Reading an antibody interface with a bacterial LysR-type domain

The starting design is an antibody Fv that sits against a bacterial HTH lysR-type domain-containing protein, mainly through its light chain.

Target: MDIPFTLRQIQYFQAAASAGSIAAAAKHMNITPTALALALDELEKQLGLTLILRRKGRGVVLTSDGQRILEKSEDLIGSS

Starting design: VH: EVKLLESGPGLVAPSESLSITCTISGFSLTDYAVSWIRQPPGKGLEWLGVIRPDGSTSFNSLFKSRLSITRDNSKSQVFLEMDSLQTDDTAMYYCAKLLPNGVLDYWGQGTSVTVSS VL: EIVMTQSPKFMSTSIGDRVNITCKATQNVFLFLTWYQQKPGQSPQALIFLIFARMTGVPARFTGSGSGTDFTLTINNVKSEDLADYFCLQSFSSELTFGSGTKLEIK

The predicted pose of the binder on its target:
């Protein structure tokens, strides 16, 4: 399998999208906000897509590509 | 500027071996994988195999016993070897850069190989 | 081995039409489906990757959809320059496989 990302990175992305912020997602996932942000950066690099916009005072906003990846991510995880 | 260029023998006799060289520029073989693809005249694309940044390879299972892919990182070259050619191995042979997301984003122009007695 | 089957094999259409080309996989390939265009006499070029994402420079009239095993490339408002062969590619497996191909001709 030459998959360029881990299931954990997808789960971190799902948490960020659901929580609306890196800090809240990191707390839920029991990791630091820095570690979660780095995992999301790596996921975006490996996919070749921008999935989130991090706006000061607004937290996490999904791009259109991010919304599509989120929709399909349940298939990747095999649960919902 | 990313470029890939295939160089091969043109004409090969049946039962002989094929050697094609892919010369690359604009990226490092230690950063990106290179795949080989062929296309018989008037037909579709057939993926042959890949060599990855770590040197590992994978092959199309239909051709695996006859294929070898190697590289020389210092010369920016990837080599395709295929044994026991028959007339149905006549095709255009391409090398292409493979991204981690699965895209073949840059292709060579291809080199034509004809297998004929 | 994951087999990718395309439909139709051949399609003739008119400028301005909407065209759908389908690709079916024998196994779930998740997101790892790319569409290629090959114009006459040229090497293939990537159009759509990760099912839906357009490569840079690809017109918005090209869209990709589907999931799992069933995928569709849609060309809206077909133009004369869309005359080409179209191929899907799965890259979920370490053994990559192209679809059987679709030849699009313009009436």
């Amino acid at each position: 399998m030459d998959i360029p990302f881990t299931l954990r990175q997808i789960q971190y992305f799902q948490a960020a999208a659901s929580a609306g912020s890196i800090a809240a997602a990191a707390k839920h996932m029991n990791i630091t906000p820095t570690a979660l942000a780095l995992a999301l950066d790596e996921l975006e690099k490996q996919l070749g897509l921008t999935l989130i916009l991090r706006r000061k005072g607004r937290g996490v906003v999904l791009t259109s590509d991010g919304q599509r990846i989120l929709e399909k991510s349940e298939d990747l995880i095999g649960s919902s | 500027e990313v470029k890939l260029l295939e160089s091969g023998p043109g004409l090969v006799a049946p039962s002989e071996s094929l050697s094609i060289t892919c010369t690359i520029s604009g990226f490092s073989l230690t950063d990106y994988a290179v795949s080989w693809i062929r296309q018989p005249p008037g037909k579709g694309l057939e993926w042959l195999g890949v060599i990855r940044p770590d040197g590992s390879t994978s092959f199309n299972s239909l051709f695996k016993s006859r294929l070898s892919i190697t590289r020389d990182n210092s010369k920016s070259q990837v080599f395709l070897e295929m044994d026991s050619l028959q007339t149905d191995d006549t095709a255009m042979y391409y090398c292409a850069k493979l991204l981690p997301n699965g895209v073949l984003d840059y292709w060579g122009q291809g080199t034509s190989v004809t297998v004929s007695s | 081995e994951i087999v990718m089957t395309q439909s139709p094999k051949f399609m003739s259409t008119s400028i301005g039409d909407r065209v759908n080309i389908t690709c079916k996989a024998t196994q779930n390939v998740f997101l790892f489906l790319t569409w290629y265009q090959q114009k006459p006499g040229q090497s293939p070029q990537a159009l759509i990757f990760l099912i839906f994402a357009r490569m840079t420079g690809v017109p918005a009239r090209f869209t990709g959809s589907g999931s799992g095993t069933d995928f569709t490339l849609t060309i809206n408002n077909v133009k004369s320059e869309d005359l080409a062969d179209y191929f899907c590619l799965q890259s979920f497996s370490s053994e990559l496989t192209f679809g059987s191909g679709t030849k699009l001709e313009i009436k």

Numbering runs sequentially along each chain. Binder residues are marked VH or VL, and unmarked residues belong to the target. All structures and binding effects here come from computation, with none measured in a laboratory.

Hydrophobic side chains from CDR-L1 and CDR-L2 cover the target's N-terminal loop, L47, L49 and the helical stretch from D65 to L76. VH R52 forms a salt bridge with D2, VH N101 hydrogen-bonds to the backbone of L47, and the VL G66 backbone bonds to K72. This design begins as the current lead.

Does VH R52Y (CDR-H2) with VL F92G (CDR-L3) make the binder stick better? Result: no, predicted binding stays roughly where it was, and the lead is unchanged. Tyrosine replaces the D2 salt bridge with a faint touch on M1 and D2, while glycine gives up phenylalanine's contact with M1. The contacts do not explain why these losses cost so little.

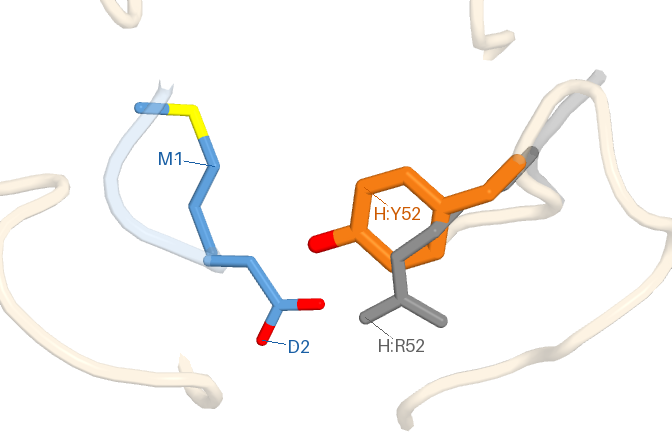
VH R52Y beside M1 and D2, with the old side chain gray, the new one orange and target residues blue. Only one of the repeated predictions is pictured each time, with dashes for its possible hydrogen bonds; the text counts only contacts that most of the models share.

What does VH N101R (CDR-H3) do to complex formation? Result: it is predicted to be strongly disfavoured, so the lead stays. Asparagine lies against L47 and bonds to its backbone, whereas the arginine variant cannot be placed reliably. A long, charged side chain may not fit this close approach.

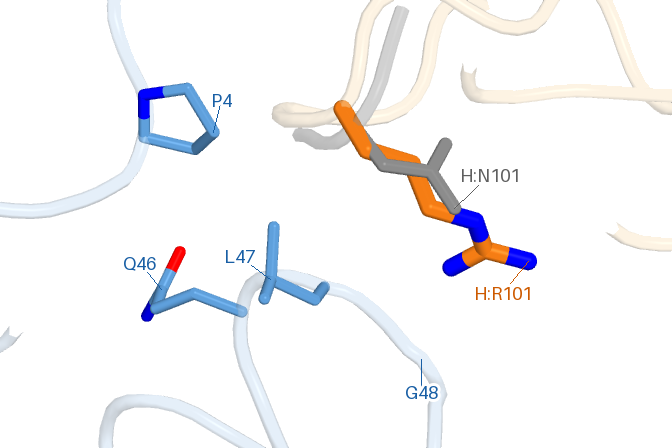
VH N101R with P4, Q46, L47 and G48.

Does VH P100H (CDR-H3) with VL F52Y (CDR-L2) cost us anything? Result: yes, predicted binding weakens, and neither is kept. Proline only grazes D2, P4 and Q46, while phenylalanine rests on D65, R68, I69 and K72. The variant's position is uncertain, so we cannot separate the added hydroxyl from the lost proline.

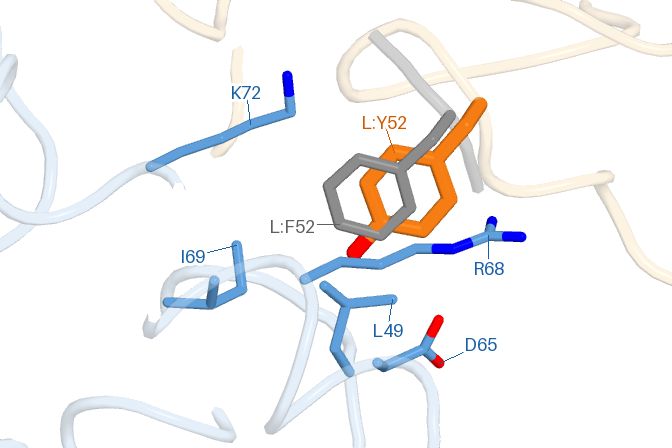
VL F52Y with L49, D65, R68, I69 and K72.

Would VL F30L/F92P, in CDR-L1 and CDR-L3, make the binder worse or better? Result: better, by prediction, and this becomes the current lead. Leucine touches D75 and L76 more lightly than phenylalanine does. Proline keeps the M1 contact and adds a backbone-to-backbone hydrogen bond with D2. Its rigidity may position the loop for that bond, though neither substitution is tested alone.

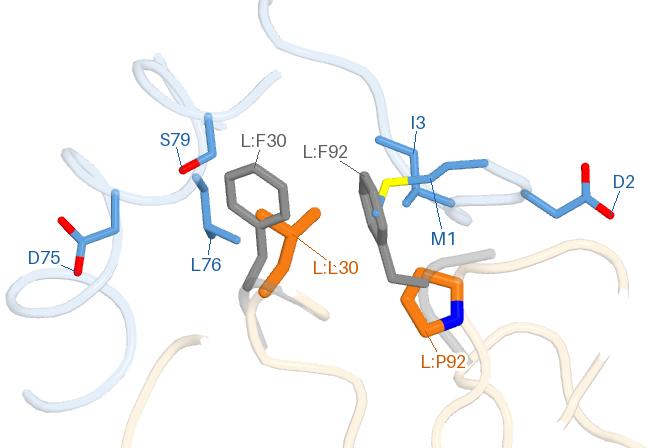
VL F30L/F92P with M1, D2, I3, D75, L76 and S79.

Does VL L31Y/L50D, in CDR-L1 and CDR-L2, strengthen the grip? Result: no, predicted binding is far worse, and the lead stands. VL L31 lies against L76, and VL L50 against L47 and L49, but the variant finds no dependable placement. Burying a charge among leucines is plausibly costly, and tyrosine may crowd the helix.

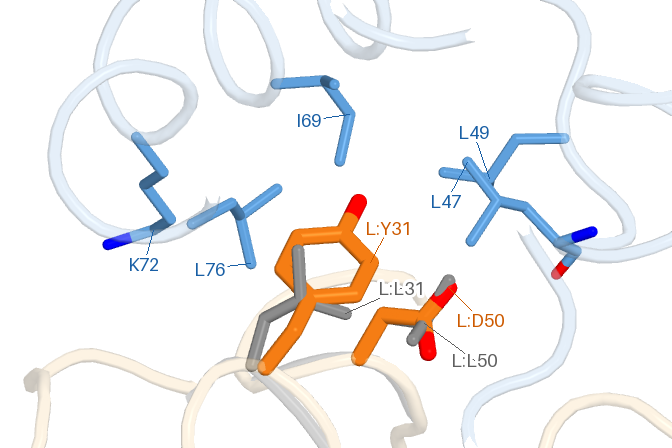
VL L31Y/L50D overlaid on the earlier design's pose, with L47, L49, I69, K72 and L76.

How does VL L31I/F52W affect complex formation? Result: it is predicted to be favoured, and both enter the current lead. Isoleucine keeps L76 and also meets K72. Tryptophan still covers R68 and I69 and, having a ring NH that phenylalanine lacks, hydrogen-bonds to D65. VH P100 also settles against Q46. Either substitution could account for the gain.

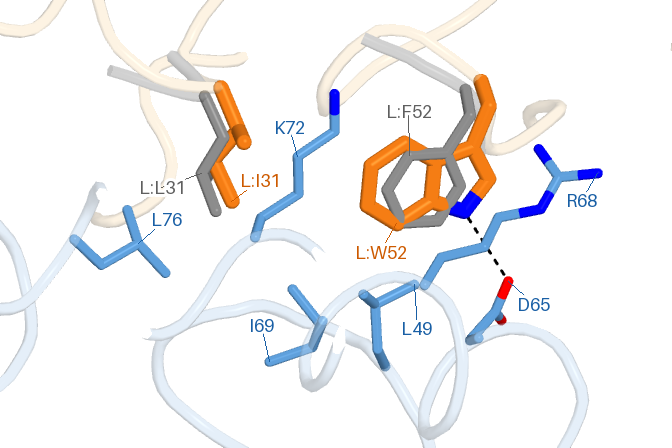
VL L31I/F52W with L49, D65, R68, I69, K72 and L76.

Is there a price for VL F32M (CDR-L1)? Result: no, predicted binding improves, and methionine joins the current lead. Phenylalanine spans I3, P4 and F5, while methionine rests on P4 alone. VL N28 gains a hydrogen bond to S79, although VL L30 loosens from L76 and VL P92 from M1. A flexible side chain may let the loop sit more comfortably despite covering less.

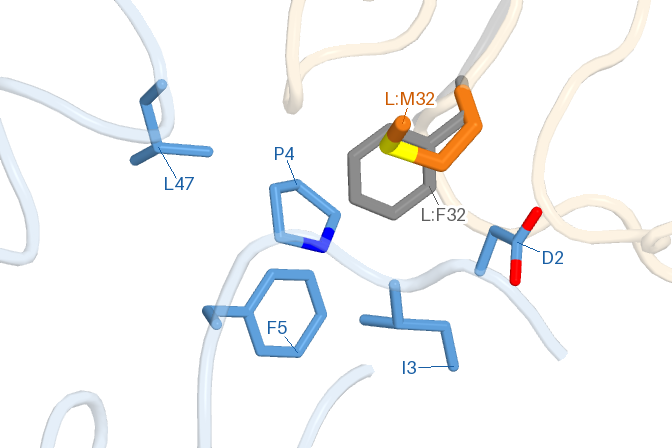
VL F32M with D2, I3, P4, F5 and L47.

Would VH N101Y with VL N28Q (CDR-L1) hurt or help? Result: the prediction is much worse, and both are discarded. Tyrosine lies along Q46, L47 and G48 but loses the hydrogen bonds to the Q46 and L47 backbone. The longer glutamine misses S79, and the backbone bonds from VL G66 and VL P92 vanish too. The short amides seem better matched to these spots.

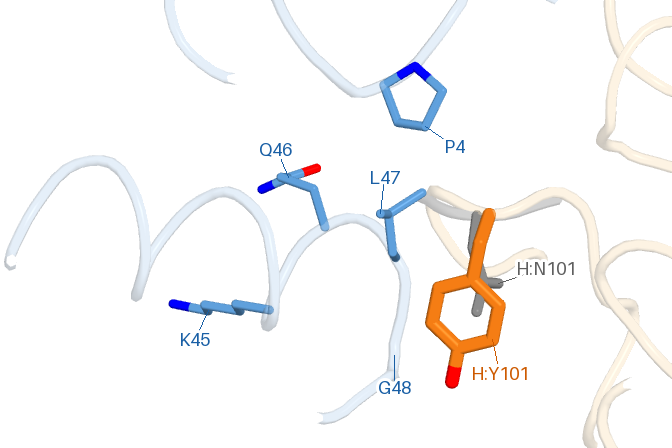
VH N101Y with P4, K45, Q46, L47 and G48.

Does VL I31T/P92D make the binder hold tighter? Result: no, it is predicted to bind far worse, so the lead remains. Isoleucine's contacts with K72 and L76 and proline's bond to D2 give way to an uncertain arrangement. Threonine offers less hydrophobic surface, and aspartate may repel D2.

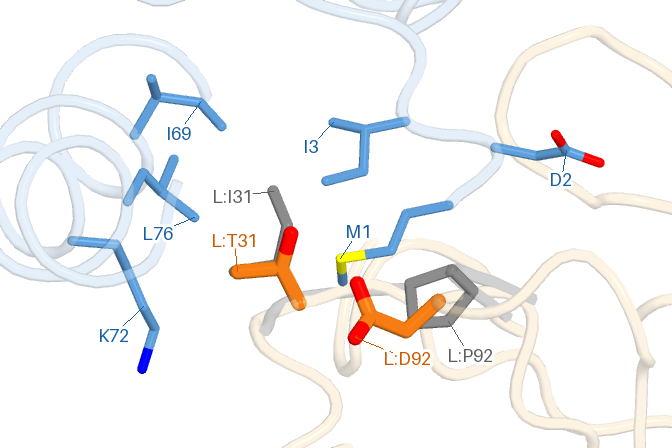
VL I31T/P92D overlaid on the earlier design's pose, with M1, D2, I3, I69, K72 and L76.

What happens to complex formation with VL I31V/I51T, in CDR-L1 and CDR-L2? Result: it is predicted to be disfavoured, and neither is adopted. Valine, one carbon shorter, keeps K72 but loses L76. Threonine drops isoleucine's light touch on K72, and the VL G66 bond disappears. Both remove hydrophobic bulk beside the helix, which probably outweighs new contacts by VL L30 and VL M32.

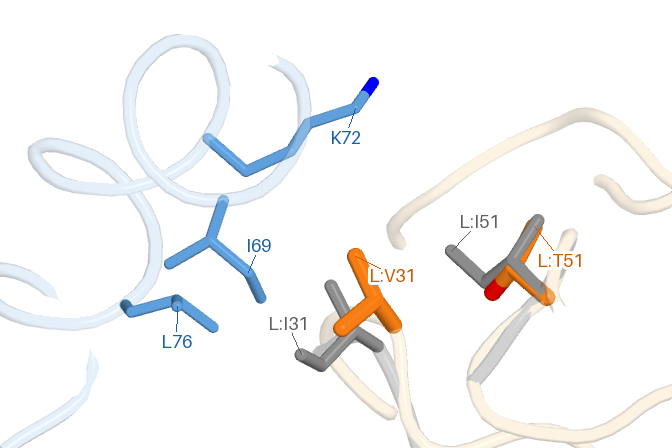
VL I31V/I51T with I69, K72 and L76.

Do we give up anything with VL L50W? Result: yes, a great deal of predicted binding, so leucine stays. Tryptophan keeps L47 and L49, reaches P4 and bonds to the L47 backbone, yet VL N28 loses S79. The large ring may shift the binder, but the contacts alone hardly explain so steep a drop.

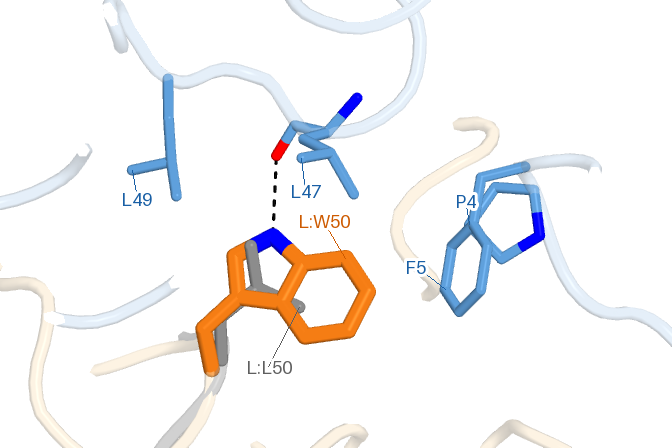
VL L50W with P4, F5, L47 and L49.

Would VL L50G be worse or better? Result: worse, as modelled, and the lead holds. Glycine leaves L47 and L49 without leucine's cover, and VL I31 loses L76. Taken with tryptophan, this suggests that the site suits a medium-sized hydrophobic side chain.

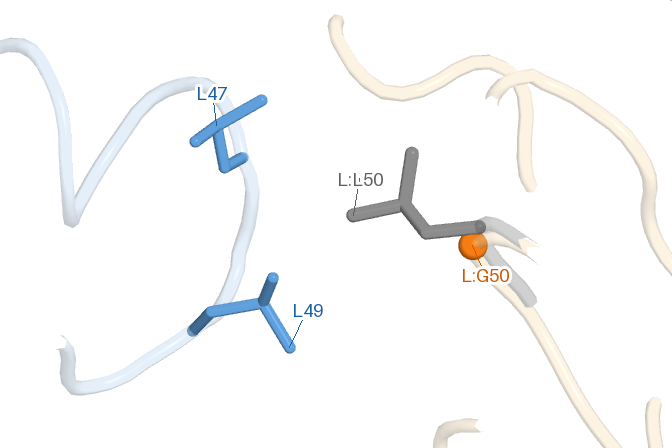
VL L50G with L47 and L49.

Does VH R52F with VL S91D (CDR-L3) improve the hold? Result: no, predicted binding falls sharply, and both are dropped. Phenylalanine trades the D2 salt bridge for contact with M1. Serine brushes D2, whereas aspartate brushes M1, and VL P92 loses its backbone bond. Since the earlier tyrosine variant tolerates losing the bridge, the extra negative charge near D2 is a suspect, though it is not isolated.

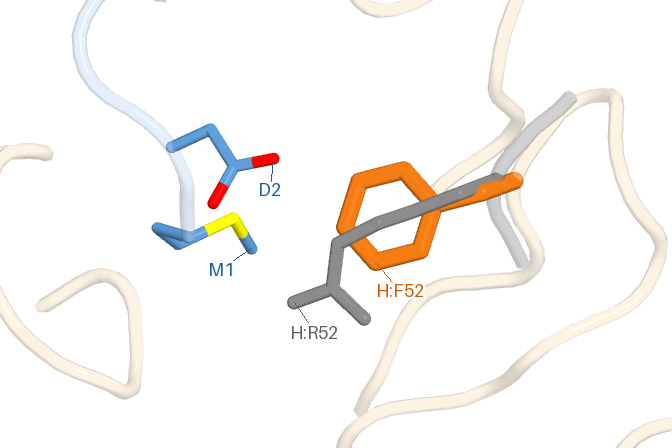
VH R52F with M1 and D2.

How does complex formation respond to VH P100E with VL W52H? Result: it is predicted to be strongly disfavoured, leaving the lead as it is. Proline rests on Q46, and tryptophan bonds to D65 while covering R68, I69 and K72. The variant has no trustworthy placement. Histidine's smaller, polar ring may cover the helix poorly, and glutamate may unsettle CDR-H3.

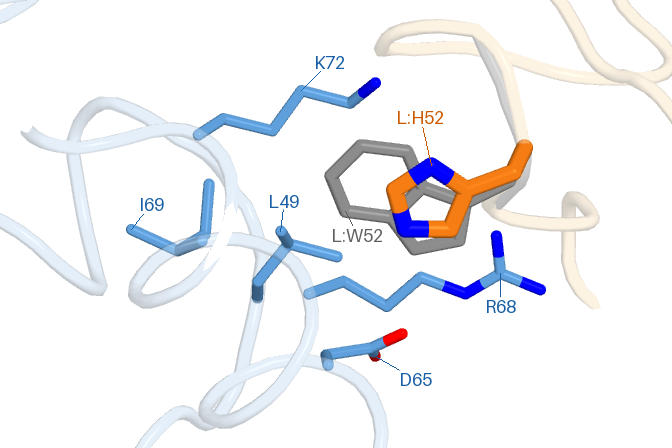
VL W52H overlaid on the earlier design's pose, with L49, D65, R68, I69 and K72.

Does VL L30D/S93A, in CDR-L1 and CDR-L3, cost us binding? Result: yes, the predicted loss is large, and neither is retained. Aspartate exchanges leucine's contact with I3 for a hydrogen bond to S79, while VL N28 loses its own bond there. Alanine gives up serine's slight touch on D2. The likely net effect is less hydrophobic cover with no added bonding.

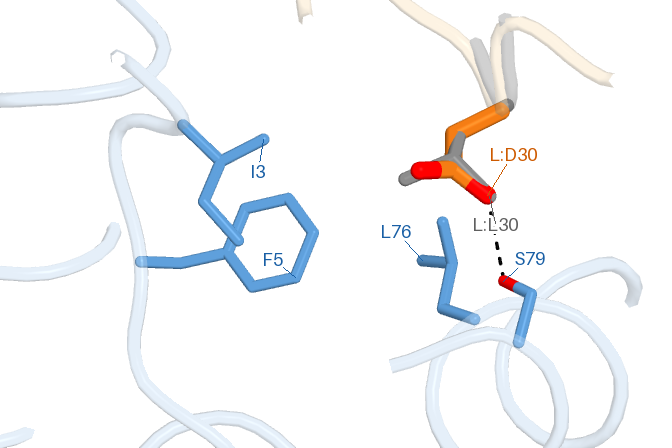
VL L30D with I3, F5, L76 and S79.

Would VH D54G (CDR-H2) with VL W52F make things worse or better? Result: better, by prediction, and both pass into the current lead. The restored phenylalanine gives up the D65 hydrogen bond but lies against L49, D65, R68, I69 and K72, and VL I31 now reaches F5. Neither residue at VH 54 keeps steady contact, although removing a charge or freeing the loop could help indirectly. The credit cannot be divided.

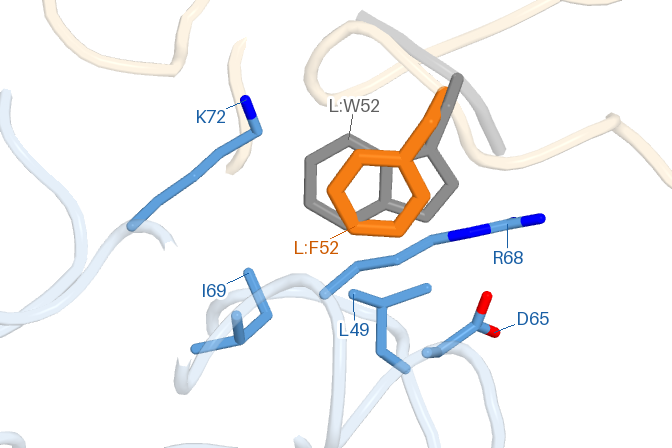
VL W52F with L49, D65, R68, I69 and K72.

This lead is the best design overall, carrying VH D54G and VL F30L/L31I/F32M/F92P. It is predicted to bind far better than the start, with a confidently modelled interface.

Final design: VH: EVKLLESGPGLVAPSESLSITCTISGFSLTDYAVSWIRQPPGKGLEWLGVIRPGGSTSFNSLFKSRLSITRDNSKSQVFLEMDSLQTDDTAMYYCAKLLPNGVLDYWGQGTSVTVSS VL: EIVMTQSPKFMSTSIGDRVNITCKATQNVLIMLTWYQQKPGQSPQALIFLIFARMTGVPARFTGSGSGTDFTLTINNVKSEDLADYFCLQSPSSELTFGSGTKLEIK

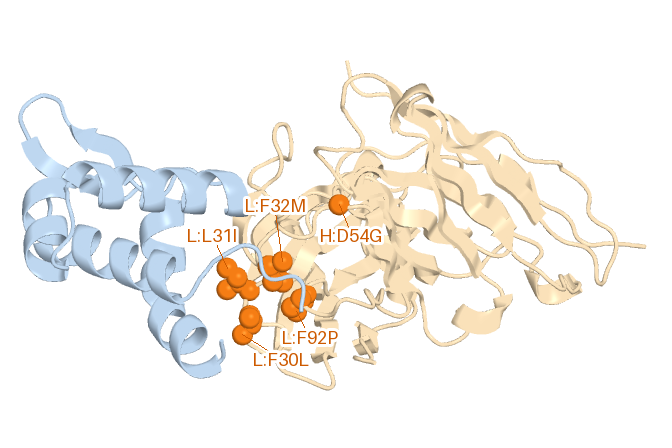
The whole final complex, target pale blue and binder pale orange, with side chains that differ from the start as orange spheres.

For this target, the predictions favour well-fitted hydrophobic side chains: leucine at VL 30 against I3 and L76, isoleucine at VL 31 against F5, K72 and L76, methionine at VL 32 on P4, and leucine at VL 50 over L47 and L49. VL 52 suits a large hydrophobic ring along the D65 to K72 helix, with phenylalanine in the best design.

Around this core, they favour short amides at VH 101 and VL 28, bonding to the L47 backbone and S79, and proline at VL 92, whose backbone meets D2. The VH R52 salt bridge persists but may be dispensable. They argue against arginine at VH 101, against tryptophan or glycine at VL 50 and, from paired substitutions only, against new acidic residues on the hydrophobic patch or near D2.